Engineer: The target is a PCC domain-containing protein from Glycomycetaceae, possibly just one domain of it: MSLDRHRRNDMLALEIRDAELLTELAEQLKEKGIDRAALSVIGGVDSFTIITMSALSAEDRNEYAYDQPAELTGTGELVDGELHVHVSCGLEGGKARVGHLKEAHVRTWFAKVHVTPL

The starting binder is a nanobody, numbered sequentially along its chain rather than by an antibody scheme: QVQLVESGGGLVQAGGSLRLSCAASGRTDSVNAVGWFRQAPGKEREIVGAILFEERVTYYADSVRGRVTISRDYAQNTVYLQMNSLKPEDTAVYYCAANLSPEVPTMIKQGEYDYWGQGTQVTVSS

A model of the two together, with the target as the first chain:
Amino acid sequence: MSLDRHRRNDMLALEIRDAELLTELAEQLKEKGIDRAALSVIGGVDSFTIITMSALSAEDRNEYAYDQPAELTGTGELVDGELHVHVSCGLEGGKARVGHLKEAHVRTWFAKVHVTPL
Amino acid sequence: QVQLVESGGGLVQAGGSLRLSCAASGRTDSVNAVGWFRQAPGKEREIVGAILFEERVTYYADSVRGRVTISRDYAQNTVYLQMNSLKPEDTAVYYCAANLSPEVPTMIKQGEYDYWGQGTQVTVSS
């Protein structure tokens, strides 16, 4: 029996500091040779921008840029080197803003991304 | 009680940039949001984007997303619309509008805005 039978695609943990979250994440994934993965994100961001579909048409996508800190959680994927992350951002007062993440700036705290290569 | 004056319009070539200004005067301390709207010939007035002061959020409509930025200068009571990568389809009269309501305003509906500027023409040539 091969001892390697328990080998598997281990989850990686990447850390992001002092950077734009998606840009830095893409760079770290490329450096590790990962081009397809499932992603889970948790972190503190100082600002973020999300995209949502319009209530009138799913083809129209509106952008909301938040100049305020947030508790960010998200799930996403990397397909052919392209990131797609949906987030829930907790704001002051326990409010939540959710959508497709366009960018998020990590300055005060950090973000962790758990990566499951596929 | 609030007067709004747009400036910065003009003629620009496609691919160019232009910055519009919305200067507010009067009882500006009660303004909760400023929206930018535009109206092209033969079309209805449409939202371009808006900034909500207390909520610290800026909205951009799909047609301009990625090409415009709205910002505020508190010292001059002025809100800016920076437009880049301009297209002939951006040709319109641009208006700024202010919402004074203490309630959370809707960003996209022109009927929610209490005061309007006179407009400034933007013409993008091909």
């Amino acid at each position: 029996m091969s001892l390697d039978r328990h080998r598997r695609n281990d989850m990686l943990a990447l850390e992001i500091r002092d950077a734009e979250l998606l840009t830095e994440l893409a760079e770290q994934l490329k450096e590790k040779g990962i081009d397809r993965a499932a992603l889970s994100v948790i972190g503190g961001v100082d600002s973020f921008t999300i995209i949502t579909m319009s209530a009138l048409s799913a083809e129209d996508r509106n952008e909301y840029a938040y100049d305020q800190p947030a508790e960010l959680t998200g799930t996403g994927e990397l397909v052919d080197g392209e990131l797609h992350v949906h987030v829930s951002c907790g704001l002051e007062g326990g409010k939540a803003r959710v959508g497709h993440l366009k960018e998020a700036h990590v300055r005060t705290w950090f973000a962790k991304v758990h990566v499951t290569p596929l | 009680q609030v007067q709004l004056v747009e400036s910065g319009g003009g003629l620009v070539q496609a691919g160019g940039s232009l910055r519009l200004s919305c200067a507010a005067s009067g009882r500006t301390d009660s303004v909760n949001a400023v929206g930018w709207f535009r109206q092209a010939p033969g079309k209805e007035r449409e939202i371009v984007g808006a900034i909500l002061f207390e909520e610290r959020v800026t909205y951009y409509a799909d047609s301009v997303r990625g090409r415009v930025t709205i910002s505020r200068d508190y010292a001059q009571n002025t809100v800016y619309l920076q437009m880049n990568s301009l297209k002939p389809e951006d040709t319109a009269v641009y208006y700024c509008a202010a919402n004074l309501s203490p309630e959370v305003p809707t960003m996209i509906k022109q009927g929610e805005y209490d005061y309007w500027g006179q407009g400034t023409q933007v013409t993008v040539s091909s």

How does it sit?

Analyst: Every structure and outcome here is a computed prediction, with no assay behind it. The binder's CDR2 and adjoining framework run alongside a target strand. Binder Arg56, Thr58 and Tyr60 pair their backbones with target Asp67, Ala65 and Glu63, and Arg56 also forms a salt bridge with Asp67. Binder Val57, Tyr59 and, from CDR3, Met107 lie against target Tyr64. At one end, binder Glu55 hydrogen-bonds to target Gln68; at the other, binder Asp62 and Arg65 meet target Arg61.

Engineer: Binder Val57 touches target Tyr64 and Tyr66, while Tyr59 touches Tyr64 and hydrogen-bonds to Asn62. Suppose the first step introduces V57I/Y59R. What happens?

Analyst: Predicted binding weakens sharply, and no reliable pose emerges. With two swaps together, neither can take the blame yet. The starting design remains the current lead.

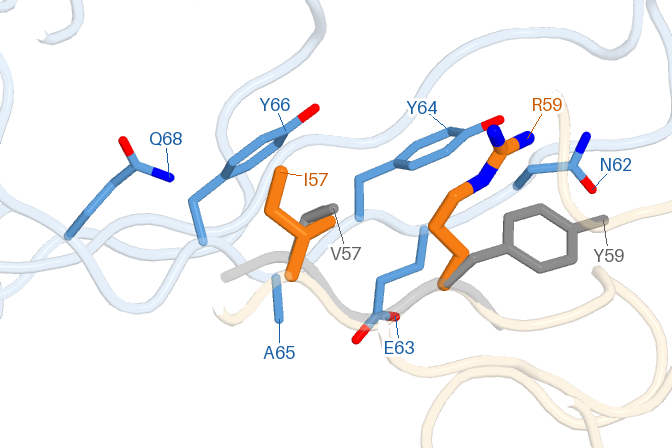
V57I/Y59R laid onto the earlier pose near target Asn62, Tyr64 and Tyr66, with old side chains gray, new ones orange and target residues blue. Only one of the repeated predictions is pictured each time, with dashes for its possible hydrogen bonds; the text follows the consensus of the predictions, so the two can differ.

Engineer: Assess whether Y59R alone, replacing that ring beside target Asn62 and Tyr64, damages binding.

Analyst: It does; predicted binding suffers badly, again without a dependable pose. A flexible, charged side chain is probably a poor cover for Tyr64. This swap could account for the previous result, so Ile57 remains unjudged.

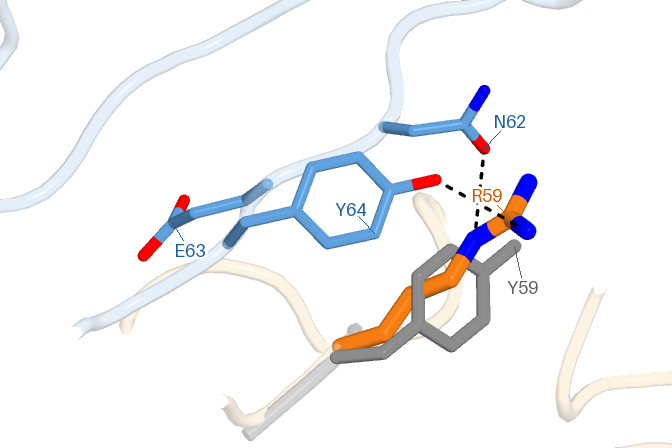
Y59R with target Asn62, Glu63 and Tyr64.

Engineer: Binder Val104, in CDR3, has no consistent contact with the target. Is V104D likely to hurt?

Analyst: No, it is predicted to help, and it becomes the current lead. Asp104 makes no lasting contact either. Binder Pro105 takes over from Met107 against target Tyr64, and binder Arg65 loses its hydrogen bond to target Arg61. The loop may be shifting, but these contacts don't explain the gain.

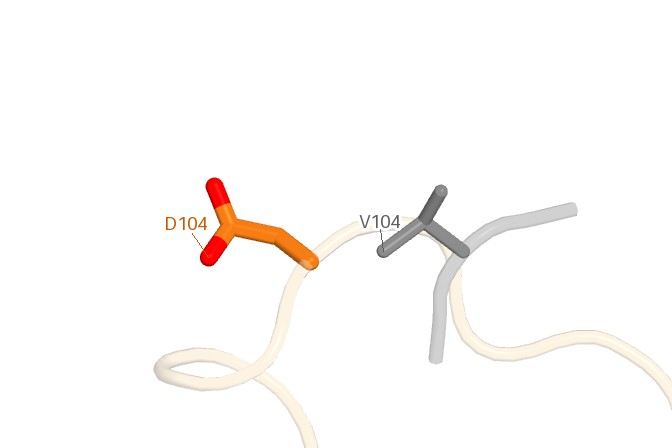
V104D, with the old binder laid onto the new pose and no target residue near enough to draw.

Engineer: Binder Thr58 pairs its backbone with target Ala65, and Pro105 now rests on Tyr64. Would T58S/P105D disrupt binding?

Analyst: No, it enhances predicted binding, and both swaps carry forward. Ser58 keeps the backbone pairing, while Asp105 has no settled contact. Binder Arg65 regains its bond to target Arg61 and touches Ile51, and binder Asp62 gains a hydrogen bond to Asn62. In this design, binder Asp104 also reaches target Tyr66 and Arg97. The credit can't be divided between the swaps.

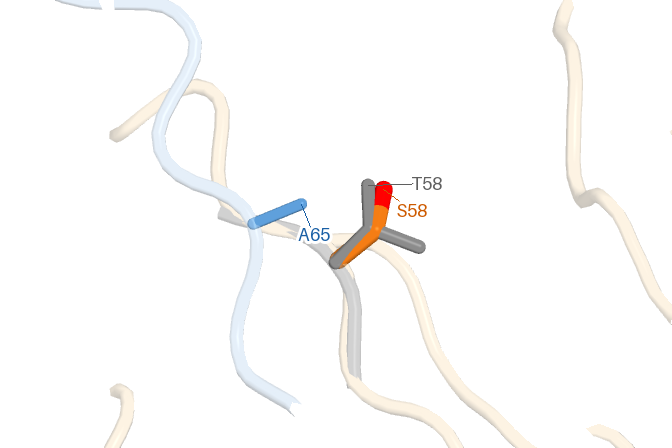
The T58S swap beside target Ala65.

Engineer: Binder Val57 still lies against target Tyr64 and Tyr66. Is V57A a stronger binder than the current lead?

Analyst: No, it is predicted to be weaker. Ala57 touches only Tyr66, and binder Asp104 stops packing against target Arg97. A lone methyl group probably fills too little of the space by the rings.

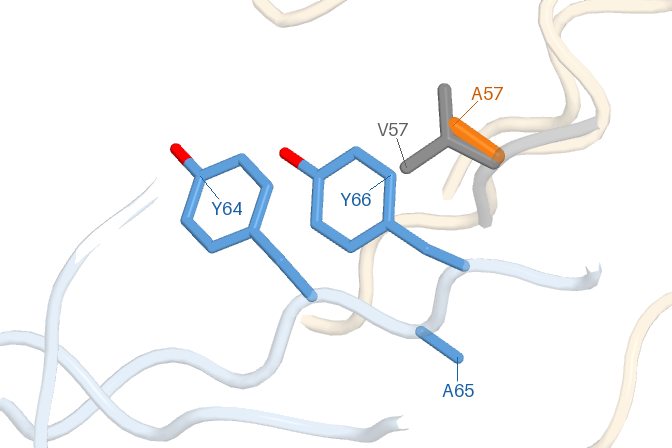
V57A with target Tyr64, Ala65 and Tyr66.

Engineer: Binder Arg56 lies against target Asp67 and pairs backbones with it. Suppose R56G goes in. What then?

Analyst: Expected binding drops steeply, with no trustworthy pose. Glycine removes a positive side chain beside an acidic residue and loosens a backbone that has to stay in register. Either could matter.

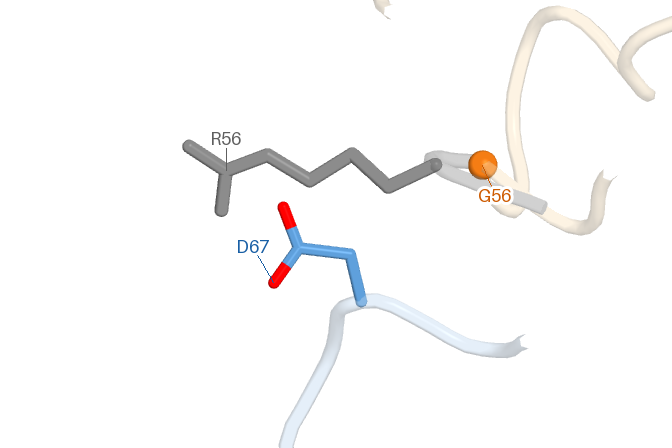
R56G beside target Asp67.

Engineer: Assess whether V57D, replacing the binder's valine against target Tyr64 and Tyr66, damages binding.

Analyst: It does, severely in the prediction, and the pose becomes uncertain. A carboxylate tucked against aromatic rings would have to shed water, probably with little in return.

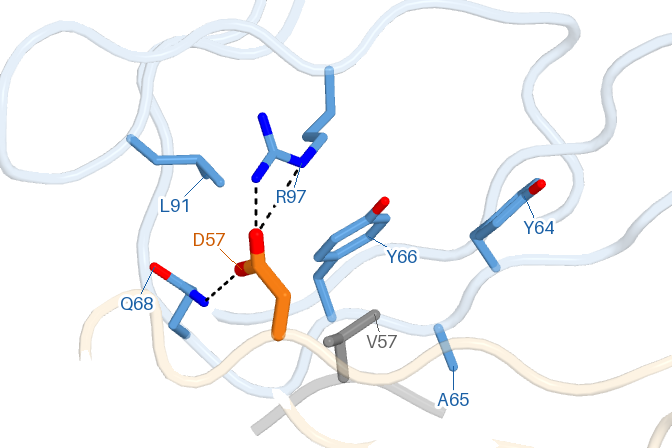
V57D with target residues including Tyr64, Tyr66 and Arg97.

Engineer: Is V57N, a neutral swap for the same valine by those tyrosines, likely to hurt?

Analyst: Yes, it likely hurts a great deal, and no convincing pose appears. Charge alone therefore can't explain the aspartate result. The site seems to want a nonpolar side chain, and valine's branching also suits a strand-like backbone.

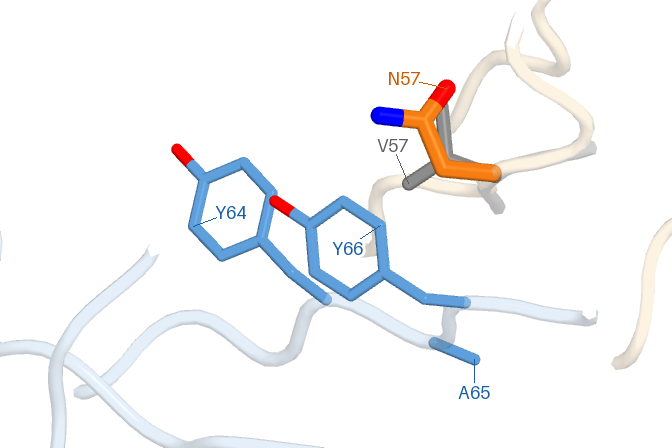
V57N with target Tyr64, Ala65 and Tyr66.

Engineer: Binder Asp104 hydrogen-bonds to target Tyr66 and forms a salt bridge with Arg97. Would D104F disrupt binding?

Analyst: Yes, predicted binding is weakened. Phe104 settles against target Tyr64 instead, and binder Arg65 loses touch with Ile51. The new ring contact apparently doesn't repay the lost polar bonds.

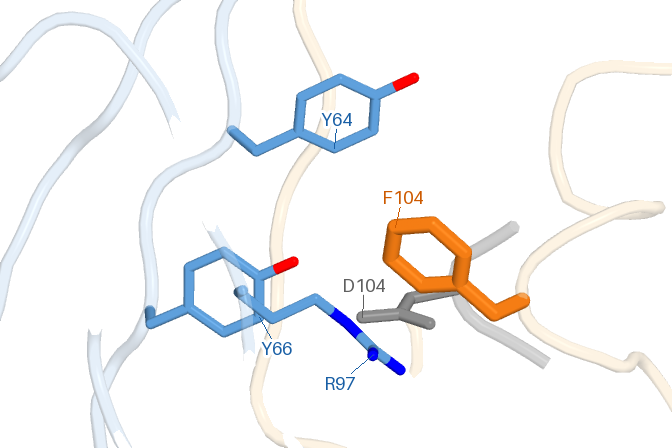
D104F with target Tyr64, Tyr66 and Arg97.

Engineer: Binder Ser58 pairs with target Ala65, and Asp104 holds Tyr66 and Arg97. Is S58Y/D104M stronger than the current lead?

Analyst: No, it is computed to be far weaker. Tyr58 keeps the backbone pairing. Met104 leans on Arg97 but makes neither the salt bridge nor the hydrogen bond. That loss is a plausible cause, though this step doesn't separate the swaps.

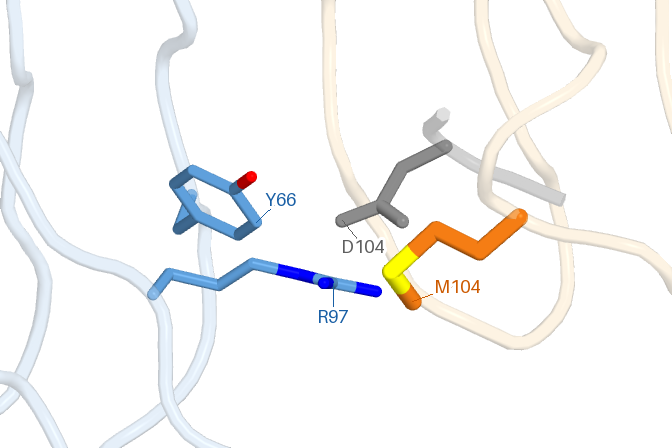
The D104M swap with target Tyr66 and Arg97.

Engineer: Suppose Y59W/D104F replaces both the binder's tyrosine by target Asn62 and Tyr64 and its aspartate by Tyr66 and Arg97. What happens?

Analyst: Binding would probably weaken greatly. Trp59 still hydrogen-bonds to Asn62, and both new rings touch Tyr64. Binder Glu55 gains a salt bridge to Arg97, but binder Asp62 loses its contacts with target Asp60 and Arg61. D104F alone costs less, so tryptophan may add to the damage, perhaps by crowding.

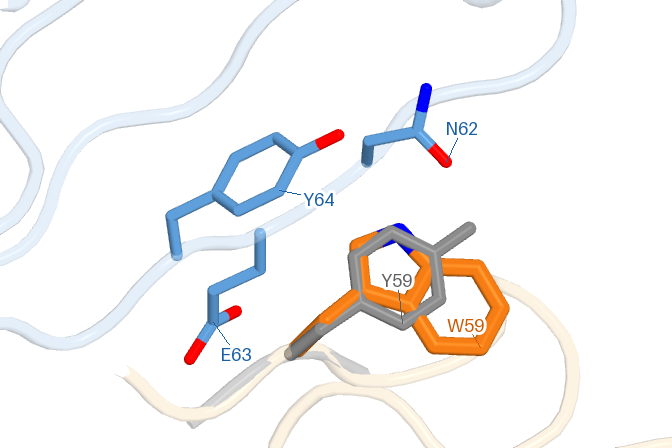
The Y59W swap with target Asn62, Glu63 and Tyr64.

Engineer: Assess whether Y59L damages binding, given binder Tyr59's hydrogen bond to target Asn62 and its contact with Tyr64.

Analyst: It doesn't; predicted binding improves, and this becomes the current lead. Leu59 touches only Tyr64, so the bond from this position to Asn62 appears dispensable. A compact, nonpolar side chain may simply fit the ring better.

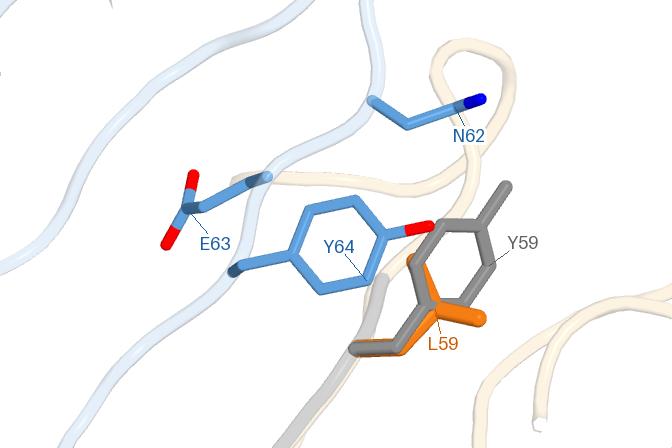
Y59L with target Asn62, Glu63 and Tyr64.

Engineer: Binder Asn99, in CDR3, makes no regular contact with the target. Is N99L likely to hurt?

Analyst: Yes, it likely does. Leu99 makes none either, so the contacts offer no explanation. An effect on the loop's shape is possible.

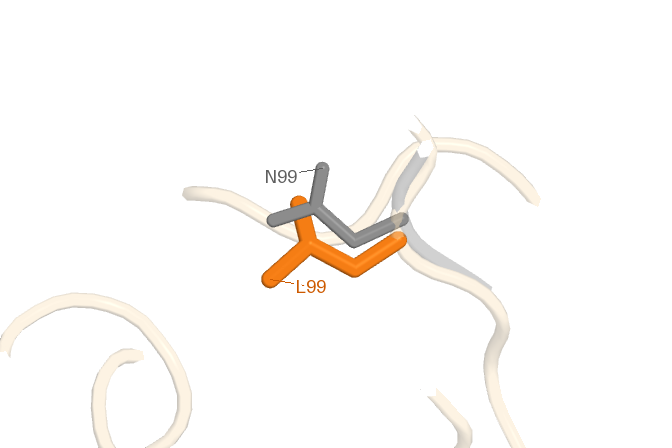
N99L, with no target residue near enough to draw.

Engineer: In the current lead, binder Val57 touches just target Tyr66. Would V57Y disrupt binding?

Analyst: Yes, predicted binding is heavily disrupted, leaving no credible pose. A large ring probably can't fit here while the neighboring backbones stay paired.

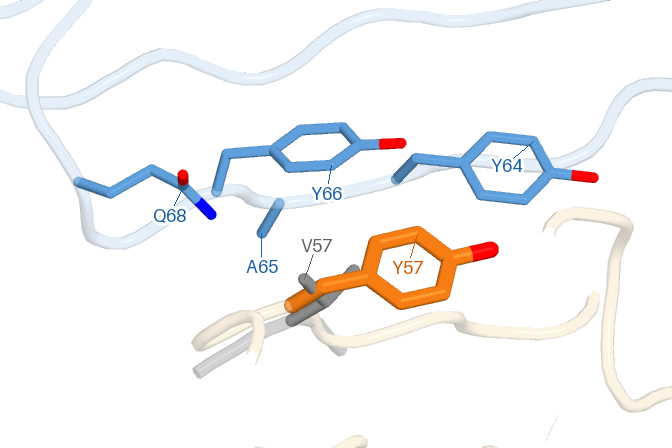
V57Y with target Tyr64, Ala65, Tyr66 and Gln68.

Engineer: Binder Leu59 rests on target Tyr64. Is L59H stronger than the current lead?

Analyst: No, it is predicted to be much weaker. His59 touches Asn62 and Tyr64 and hydrogen-bonds to the backbone of Glu63, and binder Val57 regains Tyr64. But binder Asp62 trades its hydrogen bonds to target Arg61 and Asn62 for a backbone pairing with Arg61, and binder Arg65 loses its bond to Arg61. The polar ring may cover Tyr64 less well and unsettle that end of the interface.

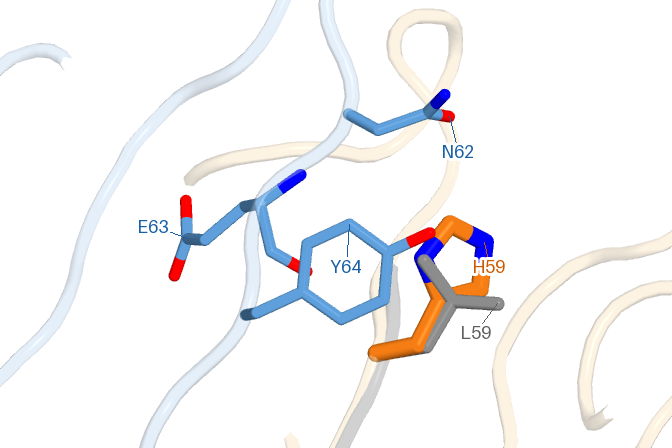
L59H with target Asn62, Glu63 and Tyr64.

Engineer: Suppose V57A is introduced with Leu59 now in place, trimming the binder's valine against target Tyr66. What happens?

Analyst: It would probably weaken binding a lot. Ala57 still touches Tyr66, and Leu59 picks up target Asn62, but binder Asp62 loses its hydrogen bond to Asn62. Alanine again seems too small, perhaps more so beside a smaller residue at 59.

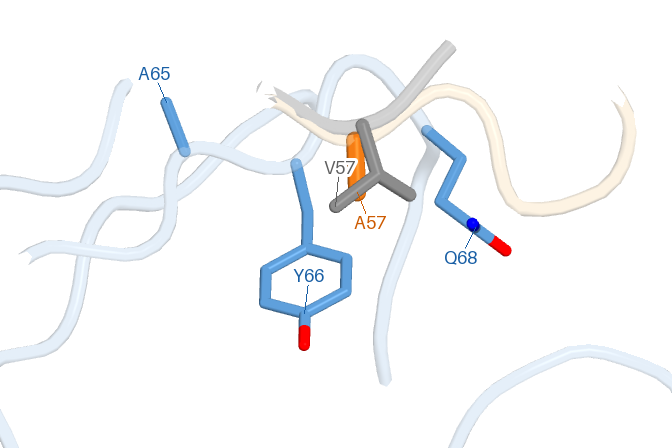
V57A with target Ala65, Tyr66 and Gln68.

Engineer: Binder Ser58 meets target Ala65 backbone to backbone. Assess whether S58Y alone damages binding.

Analyst: It doesn't; predicted binding improves, and the swap is kept. Tyr58 makes the same backbone pairing and no new contact, so the cause is unclear, though tyrosine does favor strand conformations more than serine. This points to D104M as the trouble in the earlier pair, with the caveat that position 59 has also changed since.

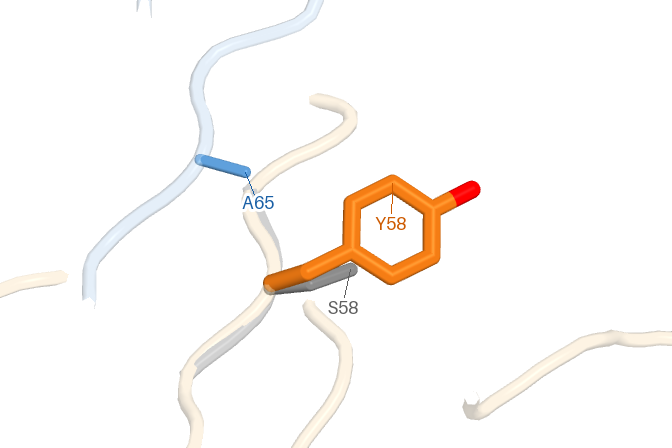
S58Y beside target Ala65.

Engineer: Which design comes out best overall?

Analyst: That one, carrying T58Y/Y59L/V104D/P105D relative to the start. It is predicted to bind far better, with a confidently modelled interface: QVQLVESGGGLVQAGGSLRLSCAASGRTDSVNAVGWFRQAPGKEREIVGAILFEERVYLYADSVRGRVTISRDYAQNTVYLQMNSLKPEDTAVYYCAANLSPEDDTMIKQGEYDYWGQGTQVTVSS

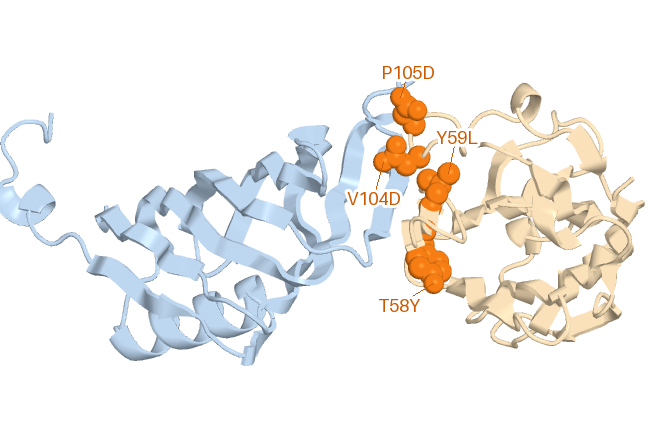
The final complex, with the target pale blue, the binder pale orange and side chains that differ from the start as orange spheres.

Engineer: So what does this target want from a binder?

Analyst: The predictions favor backbone pairing from binder positions 56, 58 and 60 to target Asp67, Ala65 and Glu63. Arginine suits 56, where it can also bridge to Asp67, while 58 accepts several side chains and does better with tyrosine than serine. Against the target's tyrosines, they favor modest nonpolar residues: valine at 57 on Tyr66 and leucine at 59 on Tyr64. Aspartate is preferred at 104, where it can engage target Tyr66 and Arg97. Binder Asp62 and Arg65 hold the end by target Arg61, though neither is varied here.

They disfavor glycine at 56; smaller, polar or much larger residues at 57; arginine, histidine and possibly tryptophan at 59; hydrophobic replacements for Asp104; and leucine at 99, despite its lack of target contact.